Scientist: The site on this glutaredoxin mixes charged side chains, nonpolar patches on helices and loops with exposed backbone. How does an antibody cover such a surface without burying polar groups that have no partner? Our sequences are numbered sequentially along each chain, not by an antibody convention.

Target: MAMNKAKELVSTNPVVVFSKTSCPFCVKVKQLLNQLGAKYTTVELDTEKDGGEIQSALHEWTGQRTVPNVFIGGNHIGGCDKTTGMHQEGKLVPLLADAGAVASASASA

Starting antibody Fv: VH: QVQLVQSGAEVKKPGASVKVSCKASGYTNLIARMHWVRQAPGQGLEWMGYIRPVNGVTKYNEKFKGKATMTSDTSASTAYMELSSLRSDDTAVYYCARAPGGGKAFEYWGQGTTVTVSS VL: DIVMTQSPSTLSASVGDRVTITCKASQSISNDLAWYQQKPGKAPKLLISDATSLQSGVPSRFSGSGSGTEFTLTISSLQPDDFATYFCQQNDFLTSTFGQGTKLEIK

Modelled complex:
Amino acid sequence: MAMNKAKELVSTNPVVVFSKTSCPFCVKVKQLLNQLGAKYTTVELDTEKDGGEIQSALHEWTGQRTVPNVFIGGNHIGGCDKTTGMHQEGKLVPLLADAGAVASASASA
Amino acid sequence: QVQLVQSGAEVKKPGASVKVSCKASGYTNLIARMHWVRQAPGQGLEWMGYIRPVNGVTKYNEKFKGKATMTSDTSASTAYMELSSLRSDDTAVYYCARAPGGGKAFEYWGQGTTVTVSS
Amino acid sequence: DIVMTQSPSTLSASVGDRVTITCKASQSISNDLAWYQQKPGKAPKLLISDATSLQSGVPSRFSGSGSGTEFTLTISSLQPDDFATYFCQQNDFLTSTFGQGTKLEIK
């Protein structure tokens, strides 16, 4: 089931970006995560066999229809604006570290 | 239907430690954080921190660093909070709490565990 | 740390009254605010999330408003079941802070 698949992906990966390959906002989010050295899993809904079903499940589960649809440590963050906004507020890197997607500053020290 | 069931009340002497448990039932998502909240008698709610059971990552309120240790057992769907070097001002009700879908607001609460520290 | 300050600390009111409880944040928290009701000997119960979103099963006489630094919980017509202590909470996925609480007592 697409709902179980979406929840499994979110529960077993530090960061999941539900994405479409041609989406400019999805590219922007991935570029930000790359710049921060974050480990993330991408699910390209436009190339997945059940991508439409997964997108519908995400909408039912989270209320968000759109991509990018970003989860960090099981937390539903939202889309590009929310993710970049959290970075501007200095909250994204600590959240990524909490999820195990980047090295913790205290662990590095 | 999600339920959080906590271990029973504890009476301890100063200097002892106590380990409170919180078992999640009707709920299989282990990546959600388990938060711990303290309420001293007649006082308000204090956020103590959380644990993320899937990877063991914790975040503590600075006030409780060194006092509280949060752990989990994912196979038992249970989170634990241990309080060390108990003092009389550790007397409180301790709650576990969760937000659905990894959100921010605590929809699910355990029933609370009363810890009494007296000589 | 963000400090959440509730006012008043204690409020006496009668059934049927309109009641307003205020929560002030020491810095802007956008709409990252929740309201809880707590009765003696019970765990808190979530009433409102994201400053204004009424939780399922919560009576429509409860409403939340505000953003940024000042937030209100309103009970439009107080019922006997509403006498309790109310807490606001900010949460940004990393940390959380509760207000000190407002005890709503029967007059």
């Amino acid at each position: 089931m697409a709902m179980n698949k979406a929840k499994e992906l979110v529960s077993t990966n530090p960061v999941v970006v539900f994405s479409k390959t041609s989406c400019p906002f999805c590219v922007k989010v991935k570029q930000l995560l790359n710049q921060l050295g974050a480990k993330y899993t991408t699910v390209e809904l436009d190339t997945e066999k059940d991508g439409g079903e997964i997108q519908s499940a995400l909408h039912e589960w989270t209320g968000q229809r759109t991509v990018p649809n970003v989860f960090i440590g099981g937390n539903h963050i939202g889309g590009c604006d929310k993710t970049t906004g959290m970075h501007q507020e200095g909250k994204l890197v600590p959240l990524l570290a909490d999820a195990g997607a980047v090295a913790s500053a205290s662990a590095s020290a | 239907q999600v339920q959080l069931v906590q271990s029973g009340a504890e009476v301890k002497k100063p200097g002892a430690s106590v380990k409170v448990s919180c078992k999640a039932s009707g709920y299989t998502n282990l990546i959600a954080r388990m938060h711990w909240v303290r309420q001293a008698p007649g006082q308000g709610l204090e956020w103590m921190g959380y644990i993320r059971p899937v990877n063991g990552v914790t975040k503590y309120n600075e006030k409780f660093k060194g006092k509280a240790t949060m752990t989990s057992d994912t196979s038992a769907s249970t989170a634990y909070m241990e309080l060390s070097s108990l003092r009389s001002d550790d007397t409180a009700v301790y709650y576990c709490a969760r937000a659905p879908g990894g959100g921010k607001a605590f929809e699910y609460w355990g029933q609370g565990t009363t810890v009494t520290v007296s000589s | 740390d963000i400090v959440m300050t509730q006012s008043p600390s204690t409020l006496s009111a009668s059934v049927g009254d309109r009641v307003t409880i205020t929560c002030k944040a020491s810095q802007s928290i956008s709409n990252d605010l929740a309201w809880y009701q707590q009765k003696p000997g019970k765990a808190p119960k979530l009433l409102i999330s994201d400053a204004t979103s009424l939780q399922s099963g919560v009576p429509s006489r409860f409403s939340g408003s505000g953003s940024g630094t000042e937030f209100t919980l309103t009970i439009s017509s107080l019922q006997p079941d509403d006498f309790a202590t109310y807490f606001c909470q900010q949460n940004d996925f990393l940390t959380s802070t509760f207000g000190q609480g407002t005890k709503l007592e029967i007059k």

Colleague: We can compare variants, each against the best design so far. All structures are modeled, and the effects on binding are estimates that no experiment has tested.

Scientist: Light-chain L94 rests against target K91, P94 and L95. What does L94I do?

Colleague: Predicted binding is about the same, so leucine stays. Isoleucine keeps only the contact with target K91, which suggests that some of this nonpolar contact is dispensable.

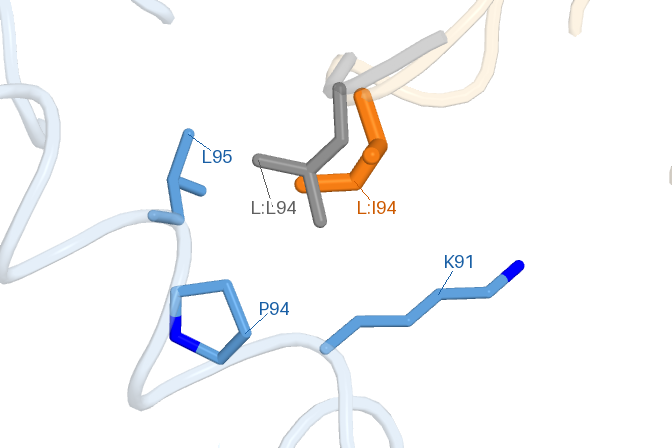
Light-chain L94I is shown near target K91, P94 and L95, with the old side chain gray, the new one orange and target residues blue. In every panel, a dashed line is a polar contact in that particular model; a bond that most other predictions lack is treated as absent in the text.

Scientist: Light-chain D92 forms a salt bridge with target K91. How about D92S?

Colleague: Predicted binding is weaker, and aspartate is retained. The complex is too uncertain to describe new contacts, but a neutral serine cannot supply the charge pairing, which is a likely cost.

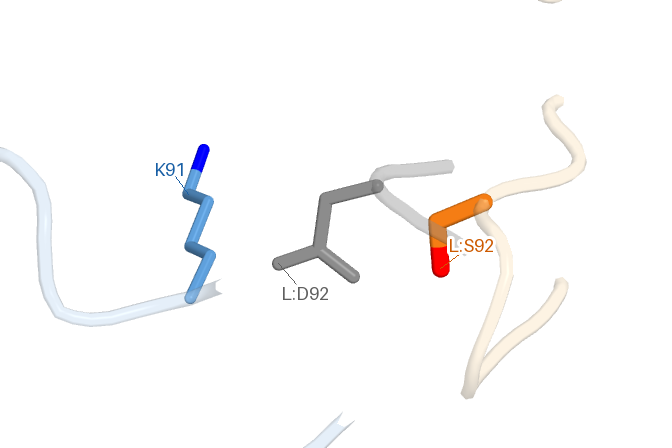
Light-chain D92S is shown with target K91.

Scientist: Heavy-chain G102 grazes target G74, N75 and H76, while light-chain L94 meets target K91, P94 and L95. What if G102D and L94K come together?

Colleague: The pair is predicted to be very damaging and is dropped. No reliable arrangement emerges. Aspartate might crowd the target loop, or lysine might repel target K91, but this design cannot separate them.

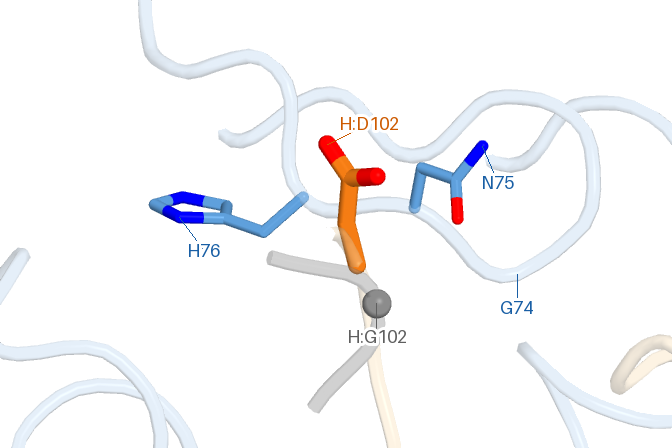
Heavy-chain G102D is shown beside target G74, N75 and H76.

Scientist: Heavy-chain L30 has no consistent contact with the target. What happens with L30K?

Colleague: Predicted binding is stronger, making this the best design so far. Lysine only brushes target S11 and T12, so the contacts explain little. A polar residue may suit this edge of the interface better than leucine.

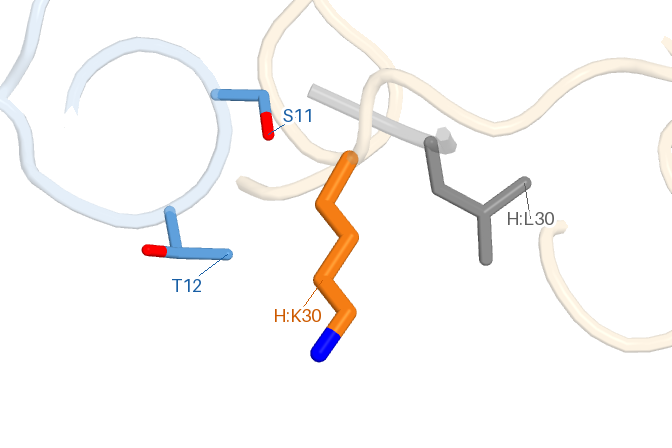
Heavy-chain L30K is shown near target S11 and T12, with the old binder superimposed on the new pose.

Scientist: Heavy-chain G103 lightly touches target N75, and light-chain D92 pairs with target K91. What do G103D and D92I do together?

Colleague: They make predicted binding much weaker, and neither is kept. The model gives no dependable placement. Isoleucine cannot form the salt bridge, and aspartate may restrict the CDR-H3 loop, so either could contribute.

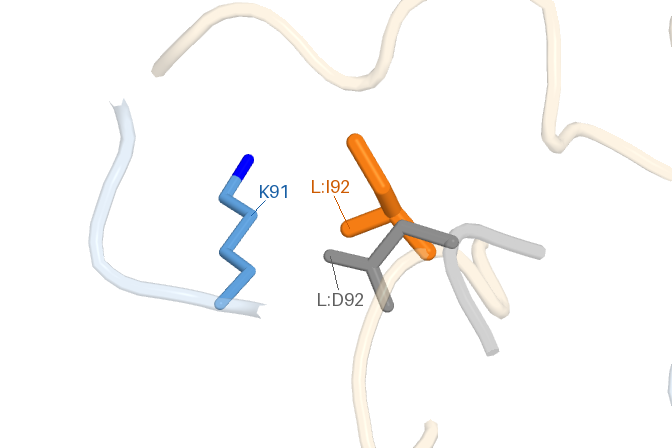
Light-chain D92I appears alongside target K91.

Scientist: Heavy-chain Y50 lies against target D98 and hydrogen-bonds to it. And Y50H?

Colleague: That is predicted to be damaging, so tyrosine stays. Histidine preserves the hydrogen bond but loses the packing. Heavy-chain I31 also loses target G74, although heavy-chain R52 gains target A99. The larger ring apparently offers a fit that the hydrogen bond alone does not replace.

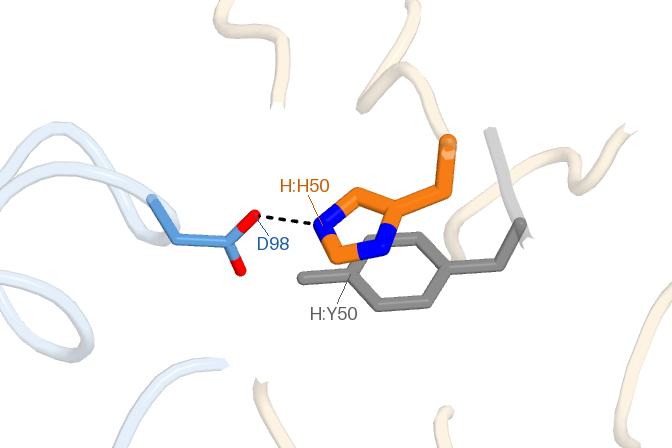
Heavy-chain Y50H is shown with target D98.

Scientist: Heavy-chain N29 sits against target S11. How does N29Q compare?

Colleague: Predicted binding is essentially unchanged, and the replacement is not adopted. Glutamine touches the same serine, so lengthening the amide side chain seems to add nothing.

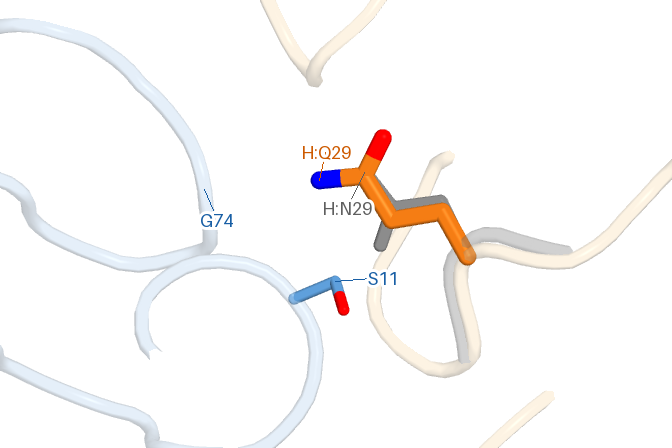
Heavy-chain N29Q appears near target S11 and G74.

Scientist: Light-chain F93 contacts target N75, I77 and L95. What about F93S?

Colleague: It is predicted to be tolerated, with no gain, so phenylalanine remains. Serine keeps only the contact with target L95. The ring may contribute less than its size suggests.

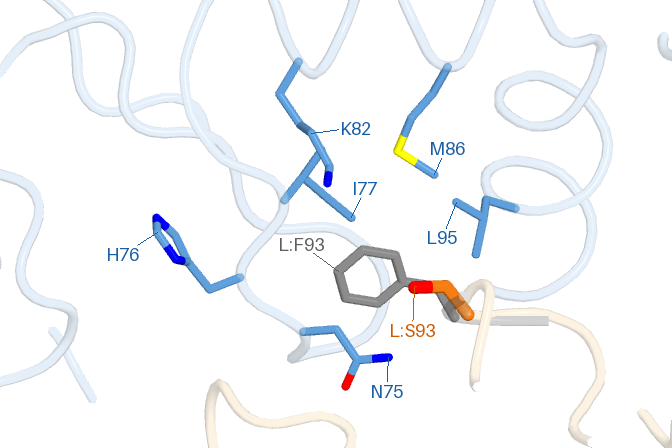
Light-chain F93S is shown among target N75, H76, I77, K82, M86 and L95.

Scientist: Heavy-chain G101, in CDR-H3, makes only glancing contact with target W61 and G74. What does G101V do?

Colleague: Predicted binding is much stronger, and the replacement is carried forward. Valine nestles against target K7, V10, S11 and W61, and its backbone hydrogen-bonds to that tryptophan. Heavy-chain K30 gains a backbone hydrogen bond with target S11, and heavy-chain I31 reaches target T12. The compact side chain probably fills a partly nonpolar space that glycine leaves empty.

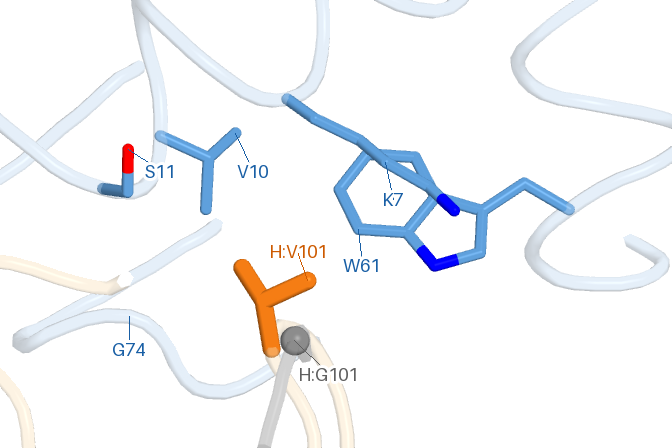
Heavy-chain G101V is shown with target K7, V10, S11, W61 and G74.

Scientist: Heavy-chain N55 hydrogen-bonds to the backbone of target D98. How does N55T fare?

Colleague: It is predicted to be neutral, and asparagine stays. Threonine has no stable target contact. Heavy-chain R33 trades its salt bridge to target D98 for a hydrogen bond to target N75, and the contacts just gained by heavy-chain K30 and I31 disappear. These changes do not readily explain the even result.

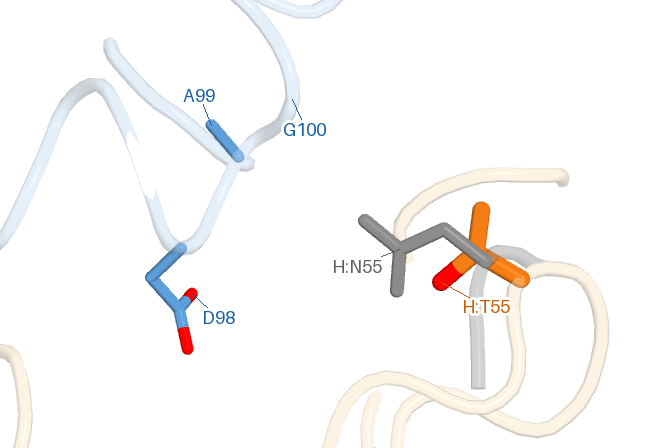
Heavy-chain N55T appears beside target D98, A99 and G100.

Scientist: Heavy-chain G102 now makes backbone-to-backbone hydrogen bonds with target G74 and H76. What does G102D do alone?

Colleague: Predicted binding is far weaker, so glycine is retained. Aspartate touches target T62, and those hydrogen bonds are gone. Among other shifts, heavy-chain V101 loses target K7 and gains F71 and N75. The added side chain seems to push the loop out of register.

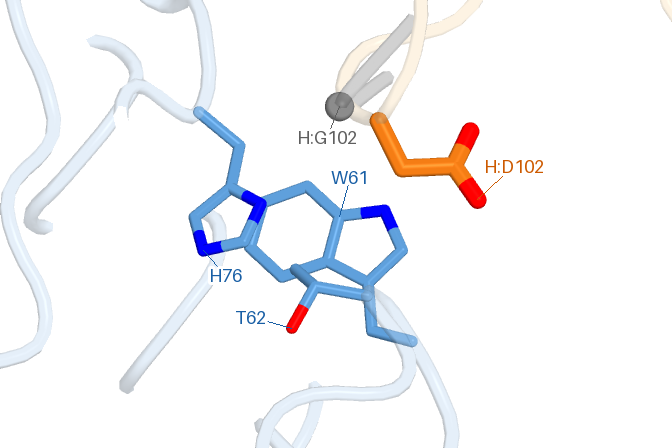
Heavy-chain G102D is shown near target W61, T62 and H76, with the old binder superimposed on the new pose.

Scientist: And G102I, at that same heavy-chain glycine bonded to target G74 and H76?

Colleague: It is predicted to be severely damaging and is set aside. Isoleucine contacts target W61, T62 and H76, but the backbone bonds vanish and heavy-chain V101 again loses target K7. Since an uncharged residue also does this, the likely problem is bulk or backbone shape.

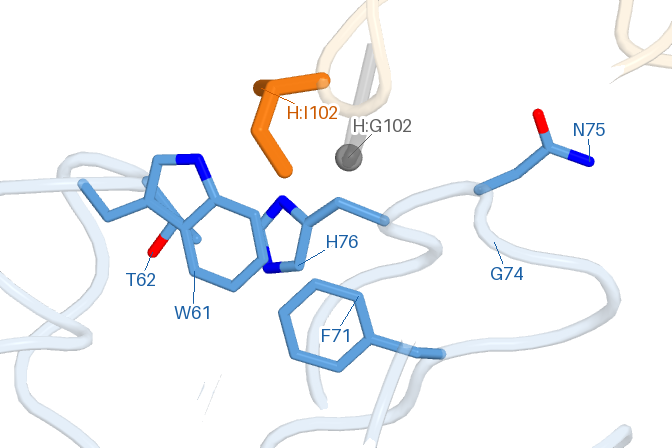
Heavy-chain G102I is shown among target W61, T62, F71, G74, N75 and H76.

Scientist: Heavy-chain N29 touches target S11, and light-chain F93 now meets target N75, I77, M86 and L95. What comes of N29Y with F93L?

Colleague: The combination is predicted to be advantageous and becomes the best design so far. Tyrosine keeps target S11, lies against target G74 and hydrogen-bonds to its backbone. Leucine retains target N75 and L95, while the backbone of heavy-chain G103 gains a hydrogen bond to target N75. Tyrosine's reach is a plausible benefit, but neither replacement is assessed alone, so the credit belongs to the pair.

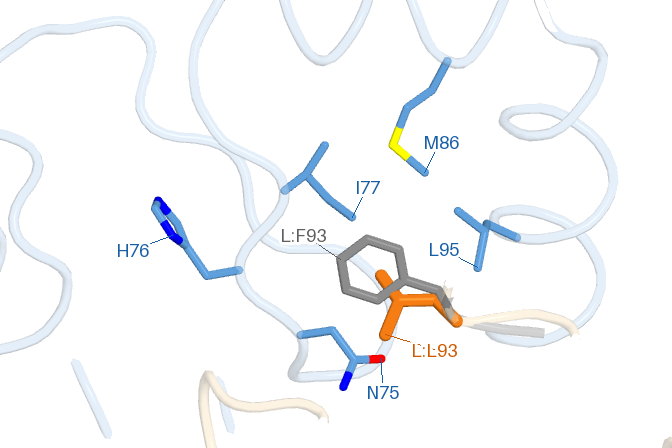
Light-chain F93L appears with target N75, H76, I77, M86 and L95.

Scientist: Heavy-chain R52 hydrogen-bonds to the backbone of target G73 and D98 and rests against D98 and A99. Light-chain L93 touches target N75 and L95. What about R52Y plus L93Q?

Colleague: Predicted binding is much weaker, and both are dropped. The placement is too uncertain to read contacts from. The earlier tolerance of serine at light-chain 93 hints that losing arginine matters more, without establishing it.

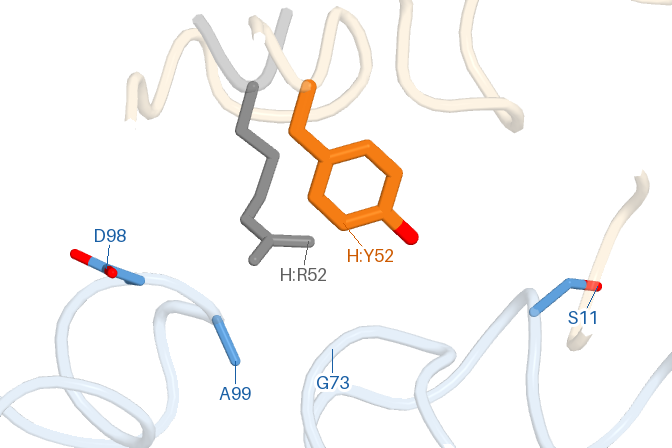
Heavy-chain R52Y is shown near target S11, G73, D98 and A99.

Scientist: Take heavy-chain R52 again, beside target G73, D98 and A99, and light-chain L94, against target K91, P94 and L95. How do R52K and L94I fare?

Colleague: Together they are predicted to be highly damaging, so neither stays. Lysine forms a salt bridge and a backbone hydrogen bond with target D98 but loses G73 and A99, and isoleucine touches only target L95. Heavy-chain N55 and G103 lose their hydrogen bonds to the target too. L94I alone is tolerated in the starting design, so I suspect that lysine's charge cannot substitute for arginine's branched hydrogen-bonding group.

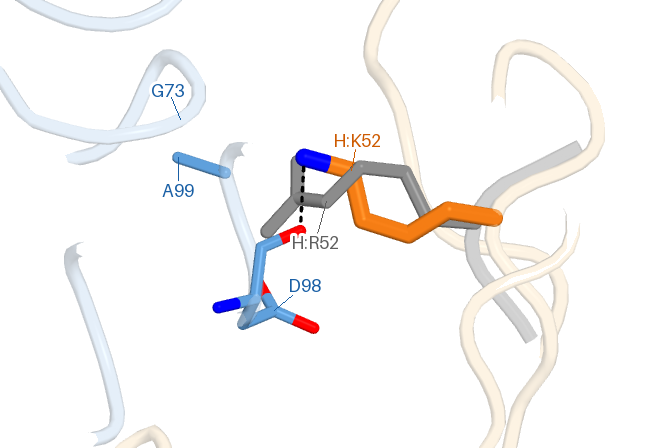
Heavy-chain R52K is shown with target G73, D98 and A99.

Scientist: Heavy-chain K30 shares a backbone-to-backbone hydrogen bond with target S11. What does K30H change?

Colleague: Predicted binding stays about level, and lysine remains. Histidine makes the same bond, which needs no side-chain atoms. That may be why either polar residue serves.

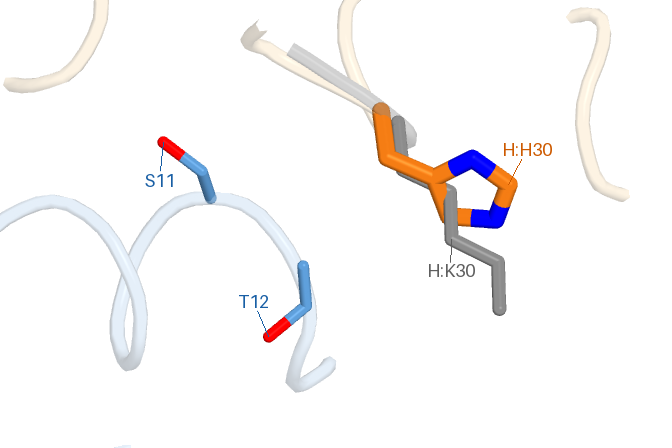
Heavy-chain K30H appears beside target S11 and T12.

Scientist: Heavy-chain R33 forms a salt bridge with target D98, and heavy-chain N55 bonds to that residue's backbone. What happens with R33Y and N55S?

Colleague: This design has far weaker predicted binding and is not kept. Tyrosine leans on target G73, and serine scarcely reaches D98. Heavy-chain Y29 loses its target contacts, though light-chain D32 gains a salt bridge to target K82 and heavy-chain V101 a hydrogen bond to target W61. Loosening the hold on target D98 may be responsible, but N55T loses the same bonds to it harmlessly, so tyrosine's bulk or the wider rearrangement may also matter.

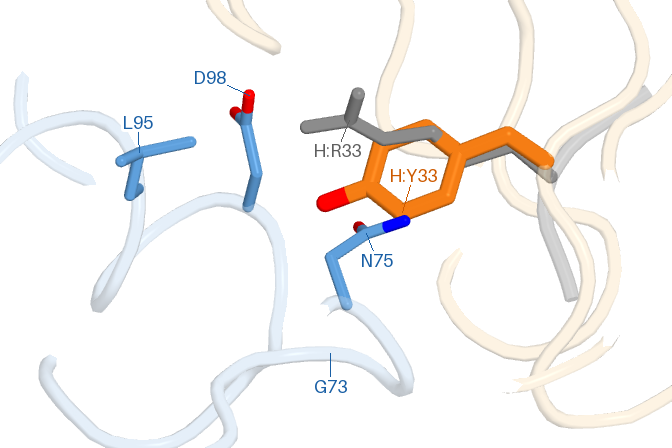
Heavy-chain R33Y is shown among target G73, N75, L95 and D98.

Scientist: Heavy-chain G102 still pairs with the backbone of target G74 and H76. How does G102Y compare?

Colleague: Predicted binding is much weaker, so glycine stays. Tyrosine lies against target W61, but the backbone pairing is lost, as are the hydrogen bonds from heavy-chain Y29 to target G74 and from heavy-chain K30 and I31 to target S11. The ring probably blocks the close approach that glycine permits, disturbing CDR-H1 as well.

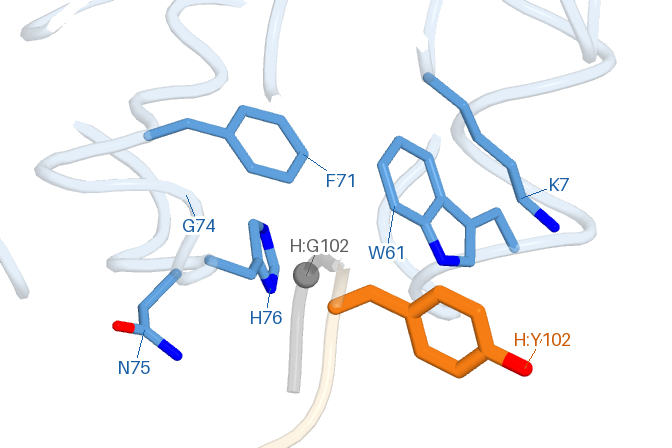
Heavy-chain G102Y is shown with target K7, W61, F71, G74, N75 and H76.

Scientist: Which design ranks highest overall?

Colleague: The one carrying heavy-chain N29Y, L30K and G101V with light-chain F93L. Its predicted binding is much stronger than that of the start, and its interface is modeled with confidence.

Its sequence is: VH: QVQLVQSGAEVKKPGASVKVSCKASGYTYKIARMHWVRQAPGQGLEWMGYIRPVNGVTKYNEKFKGKATMTSDTSASTAYMELSSLRSDDTAVYYCARAPVGGKAFEYWGQGTTVTVSS VL: DIVMTQSPSTLSASVGDRVTITCKASQSISNDLAWYQQKPGKAPKLLISDATSLQSGVPSRFSGSGSGTEFTLTISSLQPDDFATYFCQQNDLLTSTFGQGTKLEIK

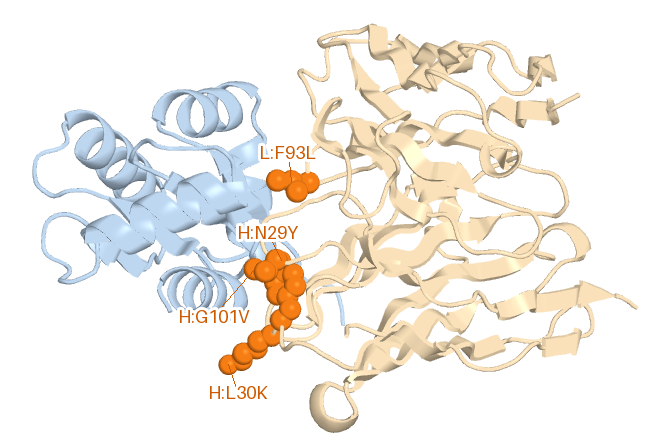
The whole final complex is shown with the target pale blue, the binder pale orange and side chains that differ from the start as orange spheres.

Scientist: So what does this target want from a binder?

Colleague: The predictions favor a close-fitting CDR-H3, with a compact nonpolar valine at heavy-chain 101 against target V10 and W61, and glycine at heavy-chain 102 to pair with the backbone of target G74 and H76. Near target S11, they favor lysine or histidine at heavy-chain 30. Tyrosine at heavy-chain 29 is favored in combination with leucine at light-chain 93.

Around target D98, they favor tyrosine at heavy-chain 50 and, on evidence from paired replacements only, arginines at heavy-chain 33 and 52. Target K91 is best matched by aspartate at light-chain 92. Light-chain 93 and heavy-chain 55 allow some variation, and light-chain 94 accepts leucine or, as a lone replacement, isoleucine.

The predictions argue against removing the charge at light-chain 92, shrinking the ring at heavy-chain 50 and, most consistently, adding a side chain at heavy-chain 102, whether acidic, aliphatic or aromatic.